Side-chain substitutions at the interface of a nanobody and a bacterial HTH HARE-type domain-containing protein

The target was a bacterial HTH HARE-type domain-containing protein, or one domain of it, with the sequence: MSARDDLVTAARSLRDQGMTAFSLADLLATARRYGSTFPDPELKKALEAVIASPDDAAQDHDVFVEVRKGWYRLRR

The starting binder was a nanobody (VHH) of 116 residues: EVQLVESGGGQVETGGSLRLSCQASGSLSDFYLVAWFRQRPGKEREFVATIIISNGGTTYGSSVKGRFTISRDNAKSTVYLQMNSLKPEDTAVYYCYAIDGDDSSWGQGTQVTVSS

Modelled complex:
Amino acid sequence: MSARDDLVTAARSLRDQGMTAFSLADLLATARRYGSTFPDPELKKALEAVIASPDDAAQDHDVFVEVRKGWYRLRR
Amino acid sequence: EVQLVESGGGQVETGGSLRLSCQASGSLSDFYLVAWFRQRPGKEREFVATIIISNGGTTYGSSVKGRFTISRDNAKSTVYLQMNSLKPEDTAVYYCYAIDGDDSSWGQGTQVTVSS
């Protein structure tokens, strides 16, 4: 699985647990719990690549939204 | 439509053991992972343990590592949580949780009560 897929799986689980937004630390810890083998820097880079820009229209590849500094949710 | 059913909860003394079961309605091979969570009184749900179905890899929360063991029996479509050296702070409702592709599911929960 890709680093992106590991983050999405982690985020879905956090949302299923009742969280409406997730910190980077929560995402990394959850990905690790679910067997991700990507180092933290690679997971962080993958997240940054799929965050919707506040200044741009959302793209299909934009999977996360930063709802406030350092806090994310799934776009869908 | 019920996908996961927990059982095996109950009351036990400090230092005791219990084994929880989570039976899936279909084959375990349909899931990516199965996990146990718990909700202690007045607290949010917290992670306990995970097993990755394809390779059997396991992870544990720090408060239970070394005391709890997650395992599975594919023939019975069941995931287990063996809980040893139980402490009063392990008192909680324990939930089974599974991820199957894009879908996920929770069980109904089973109460574990550890008396001093």

Residues are numbered sequentially along each chain, without an antibody numbering scheme. All structures and binding outcomes here were predicted by computation, and none was measured.

The site lay mostly on helices of the target. In one part of it, target R33 and Y34 met binder Y32 and L33 from CDR1, T50, I52 and T59 from CDR2, and the framework residue F47. Binder Y32 also reached target M1 and T9. In the other part, target R12, S13, D16 and Q17 faced binder Y97, D102 and S104 from CDR3, along with the framework residues F37 and W106. Each round altered the best design so far, called the baseline, and was judged against it.

The first round combined Y32F and N55T, and predicted affinity fell. Binder Y32 had rested against target M1 and T9 and formed a hydrogen bond to the backbone of target Y34, whereas binder N55 had no consistent contact. The variant could not be placed reliably on the target. Phenylalanine keeps the ring of tyrosine but lacks its hydroxyl, so the loss of a polar tip was a plausible cause, although the two substitutions were not separated.

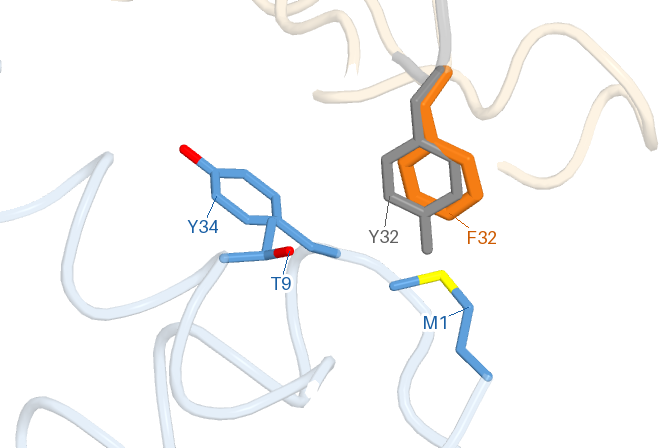
Y32F laid onto the baseline pose, with the old side chain in gray, the new one in orange, and target M1, T9 and Y34 in blue. The close-ups each come from a single predicted structure, whose polar contacts are dashed; the text counts only contacts that most of the models share.

In the second round, T50S and D102P were together predicted to weaken binding. Binder T50 had lain against target Y34, and binder D102 had formed a salt bridge with target R12. No dependable model of the new complex emerged. Serine lacks the methyl group of threonine, while proline removes the charge and constrains the backbone, so either could have contributed.

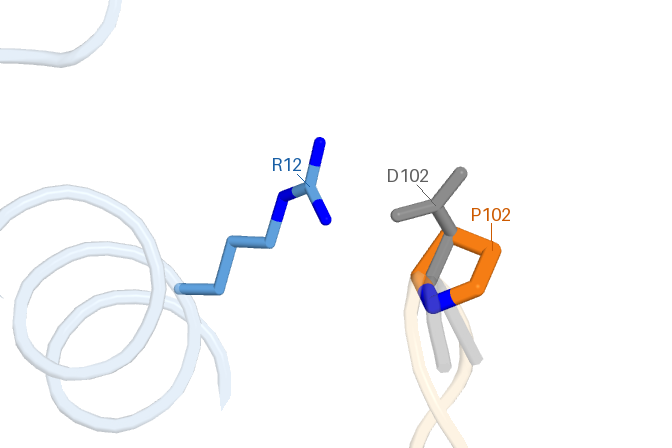
D102P superimposed on the baseline pose, beside target R12.

The third round made D102L alone, which was expected to hurt binding. Leucine cannot pair with the positive charge of target R12 as aspartate had, and the variant's position on the target was uncertain. This suggested that the salt bridge was useful to CDR3 as the loop was arranged in the starting design, which remained the baseline.

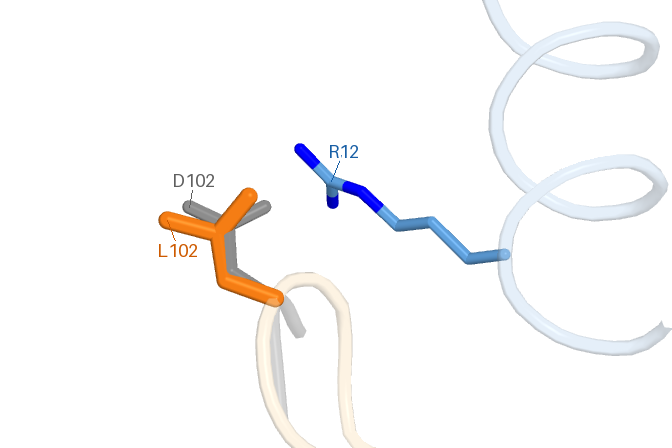
D102L laid onto the baseline pose, with target R12.

With G101I in the fourth round, predicted affinity rose sharply. Binder G101 had only grazed target R12, but I101 formed a hydrogen bond to it through its backbone, and the backbones of binder D100 and D103 gained similar bonds. Backbone carbonyls are good partners for an arginine side chain. Because isoleucine is far less flexible than glycine, it may have favored a loop shape that presented them to R12. This variant became the baseline.

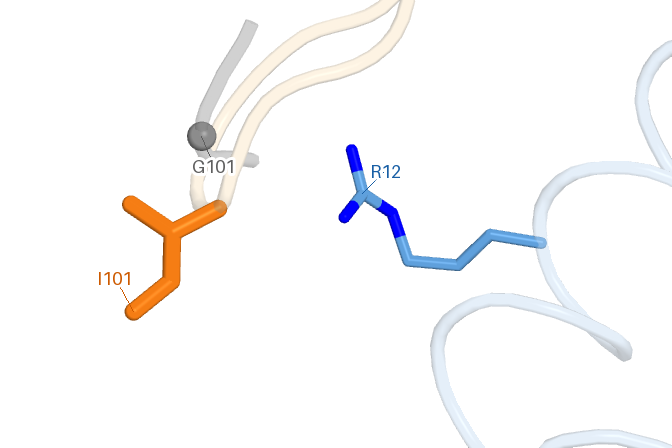
G101I shown with target R12.

The fifth round introduced S104L and was predicted to weaken binding greatly. The hydroxyl of binder S104 had formed a hydrogen bond with target D16. The variant had no reliable bound arrangement, but a likely explanation was that leucine removed this bond and put a larger, nonpolar group beside a carboxylate.

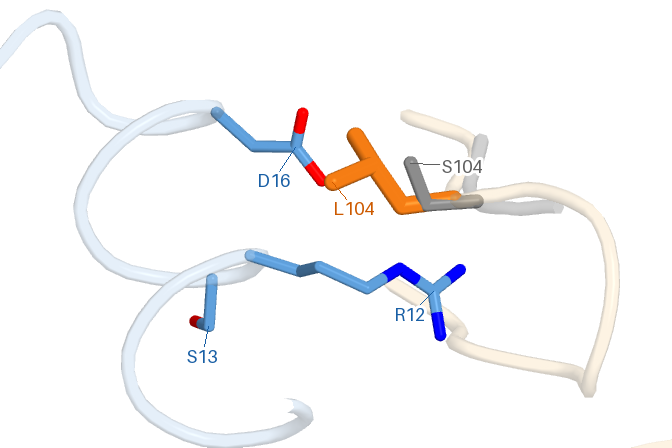
S104L overlaid on the baseline pose, near target R12, S13 and D16.

G57R and I99F, paired in the sixth round, were expected to hurt binding severely. Binder G57 had no lasting contact with the target, while binder I99 sat against target T9 and R12. The new contacts could not be established. A phenyl ring may have been too bulky for the space against the helix, though this round alone could not assign the loss to it.

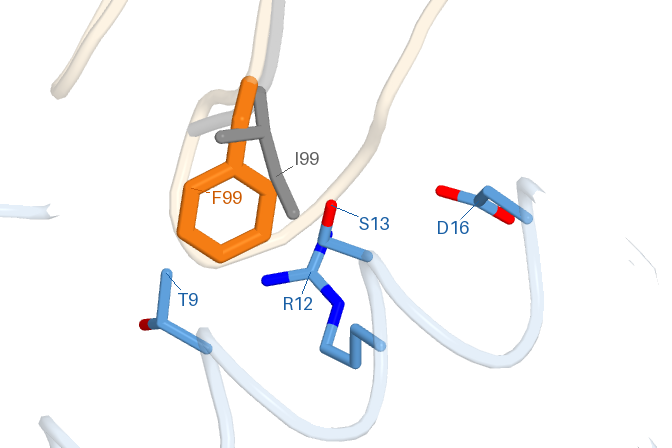
I99F laid onto the baseline pose, among target T9, R12, S13 and D16.

Predicted affinity fell in the seventh round, which made D100A. The backbone hydrogen bond from binder D100 to target R12 disappeared, and the neighboring I99 lost its contacts with target T9 and R12. Since alanine has the same backbone atoms, the effect was probably indirect, with the polar side chain having helped to hold the loop in shape.

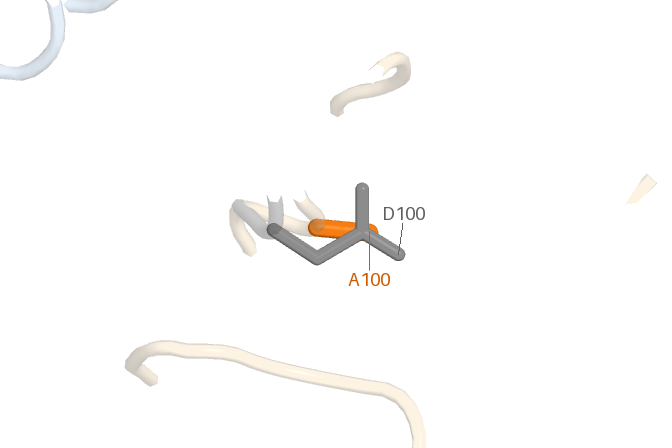
D100A, with no target residue close enough to be drawn.

The eighth round brought together G57R, D100N and D102R, which were predicted to strengthen binding. Binder R57, like the glycine before it, found no regular partner, and binder N100 preserved the backbone hydrogen bond to target R12. Binder D102 by now only brushed R12, as did its replacement, so reversing the charge cost no salt bridge. These contacts did not explain the gain. All three substitutions made the binder more positive, which might suit a site containing target D5, D6 and D16, but none could be credited individually. All were carried forward.

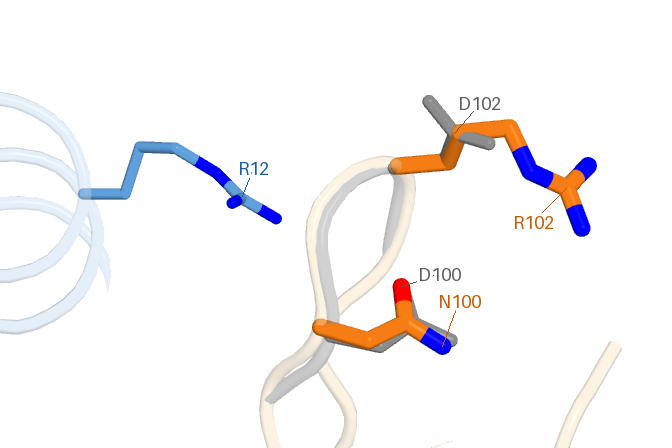
D100N and D102R shown with target R12.

In the ninth round, Y32K and D103S raised predicted affinity. Binder Y32, which in this baseline contacted only target M1, gave way to a lysine that lay along target M1 and T9 and formed a salt bridge with target D6. Lysine suits such a position because its hydrocarbon stem can pack while its charged tip reaches an acid. Binder S103 lost the backbone hydrogen bond that D103 had made to target R12. Elsewhere, binder I99 gained contact with target S13, and binder I101 with target D5 and V8. The salt bridge was a reasonable explanation, although its effect was not isolated, and both substitutions entered the baseline.

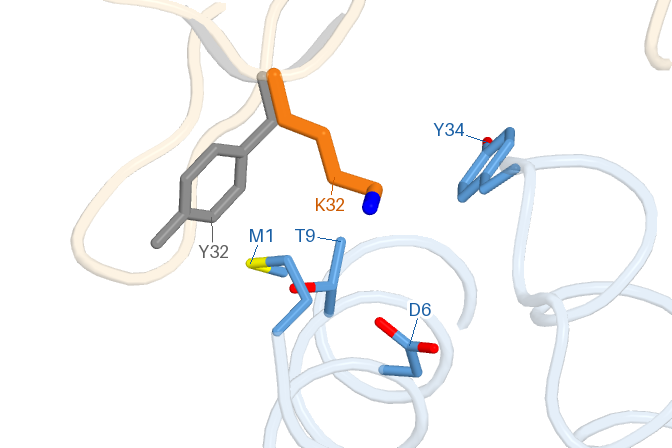
Y32K shown with target M1, D6, T9 and Y34.

The tenth round, L33Y with S104Y, produced a large fall in predicted affinity. Binder L33 had leaned on the ring of target Y34, and binder S104 had bonded to target D16. The variant's placement was too uncertain to define new contacts. Tyrosine is larger than either original residue, so crowding at one or both positions was possible.

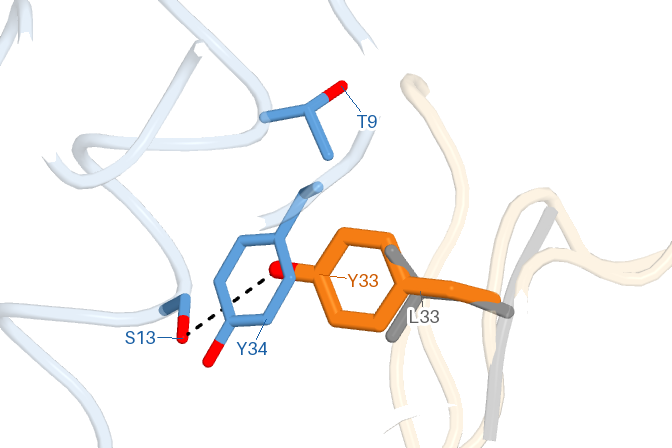
L33Y shown with target T9, S13 and Y34.

The eleventh round combined I52T, Y97L and R102Y, and was predicted to weaken binding markedly. Binder T52 kept only a faint contact with target Y34, against which I52 had packed. Binder Y97 had covered target S13 and D16 and formed a hydrogen bond to D16, whereas L97 merely skimmed these residues and target Y34. Binder W106 also lost contact with target Q17. A new backbone hydrogen bond from binder Y102 to target R12, and added packing by binder K32, L33 and F47, apparently could not make up for these losses.

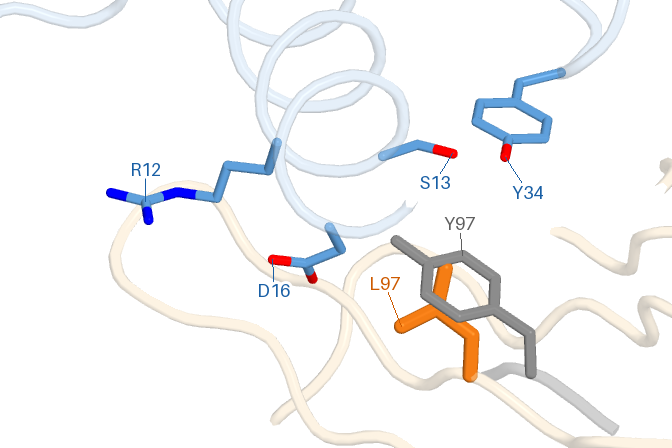
Y97L shown with target R12, S13, D16 and Y34.

Y97W, made alone in the twelfth round, was expected to hurt binding. Tryptophan retained the contacts with target S13 and D16, including the hydrogen bond, and also reached target Y34. Binder K32 gained a hydrogen bond to target T9, and the backbone of binder S103 gained one to target R12. However, binder I99 lost contact with target S13, and binder I101 with target D5 and V8. The larger ring seemed to fit at the expense of packing elsewhere in CDR3.

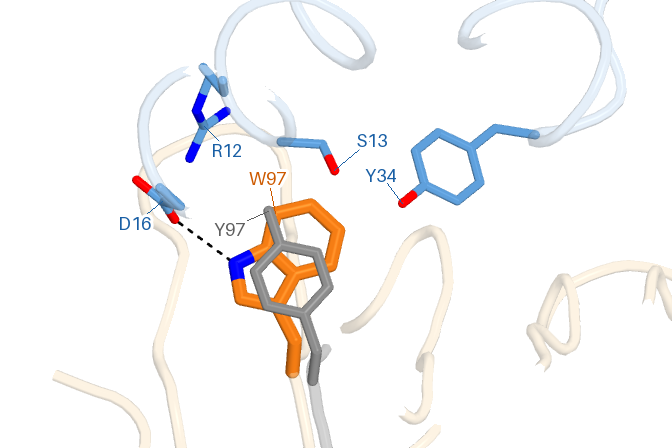
Y97W shown with target R12, S13, D16 and Y34.

Predicted affinity dropped steeply when the thirteenth round paired L33F with S104Y. The baseline contacts at stake were those of binder L33 with target Y34 and binder S104 with target D16, and no trustworthy pose was obtained. Every variant that enlarged residue 104 had fared similarly, consistent with a need for a small hydrogen-bonding side chain there, though L33F may also have contributed.

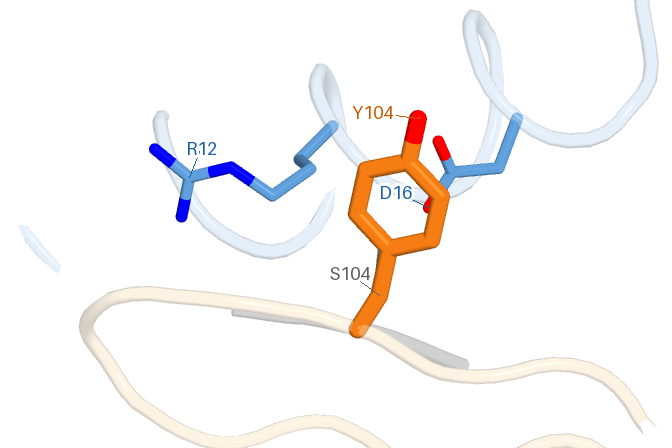
S104Y superimposed on the baseline pose, beside target R12 and D16.

In the fourteenth round, D30S, L33F and I101P were predicted to weaken binding substantially. Binder residue 30 had no stable contact before or after. Binder F33 kept target Y34 and added target T9, while binder P101 kept target D5 and the backbone bond to target R12 but lost target V8. In the binder framework, F47 gained target Y34 and W106 lost target Q17. These modest shifts did not clearly account for so large a loss, although a larger residue 33 or a more constrained CDR3 might have altered how the binder was seated.

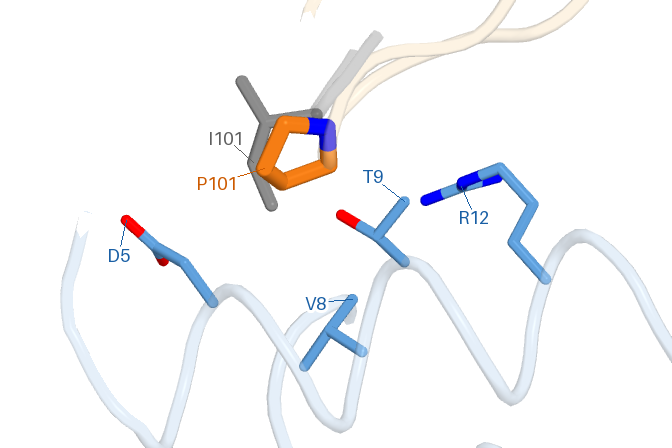
I101P shown with target D5, V8, T9 and R12.

The fifteenth round made Y97R, and predicted affinity fell far below the baseline. Arginine could in principle pair with target D16, yet the variant had no well-defined position on the target. Tyrosine had supplied both a flat ring against target S13 and D16 and a hydroxyl for D16, a combination that a flexible, charged side chain apparently could not replace.

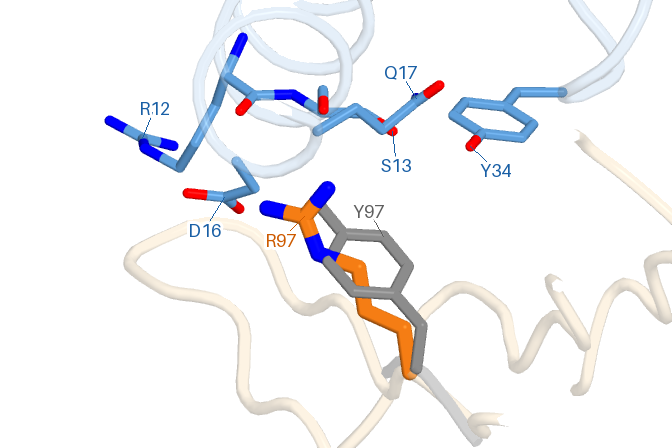
Y97R laid onto the baseline pose, among target R12, S13, D16, Q17 and Y34.

L33S, Y97L and I101V, in the sixteenth round, were expected to hurt binding greatly. Each shortened a binder side chain that had met the target: L33 at Y34, Y97 at S13 and D16, and I101 at D5 and V8. The complex could not be modelled with confidence. Reduced packing and the missing tyrosine hydroxyl were likely causes, but their shares were unknown.

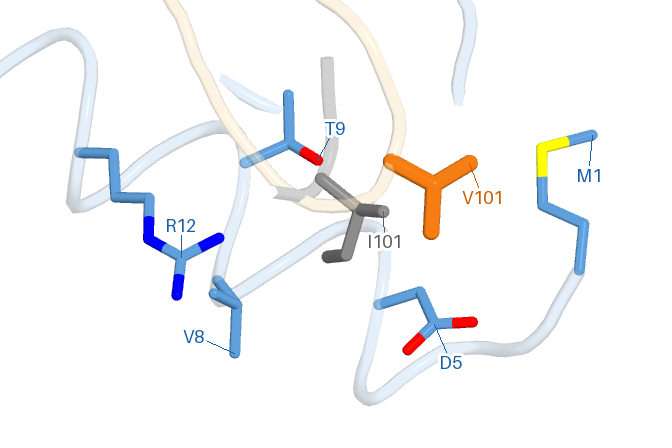
I101V shown with target M1, D5, V8, T9 and R12.

The best design overall was the baseline established in the ninth round, which carried Y32K, G57R, D100N, G101I, D102R and D103S. It was predicted to bind much more strongly than the starting nanobody, and its interface was modelled with confidence.

Its sequence was: EVQLVESGGGQVETGGSLRLSCQASGSLSDFKLVAWFRQRPGKEREFVATIIISNGRTTYGSSVKGRFTISRDNAKSTVYLQMNSLKPEDTAVYYCYAINIRSSSWGQGTQVTVSS

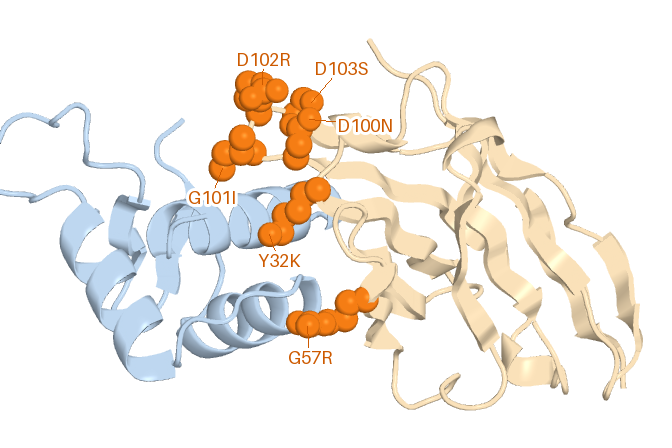
The whole final complex, with the target in pale blue, the binder in pale orange, and the side chains that differ from the start as orange spheres.

Taken together, the predictions favored a binder whose CDR3 lay closely along the helical stretch from target D5 to Q17. Isoleucine at binder position 101 gave the only gain traced to a single substitution, and in the final design it met target D5 and V8 while its backbone bonded to target R12. Binder I99 covered target T9, R12 and S13, apparently supported by aspartate or asparagine at position 100. Target D16 was best served by tyrosine at binder position 97 and a small serine at 104, with binder W106 bonding to its backbone and joining F37 against target Q17. Across the rest of the site, the favored design placed a lysine at position 32 within reach of target D6, the moderately sized L33, T50 and I52 around target Y34, and F47 against target R33.

The predictions disfavored replacing binder Y97, enlarging S104 and trimming residue 100 to alanine. They also argued against aromatic residues at binder positions 33 and 99, although those were tried only alongside other substitutions. An acid at binder position 102 appeared useful while it paired with target R12, but dispensable once the loop engaged that arginine through its backbone.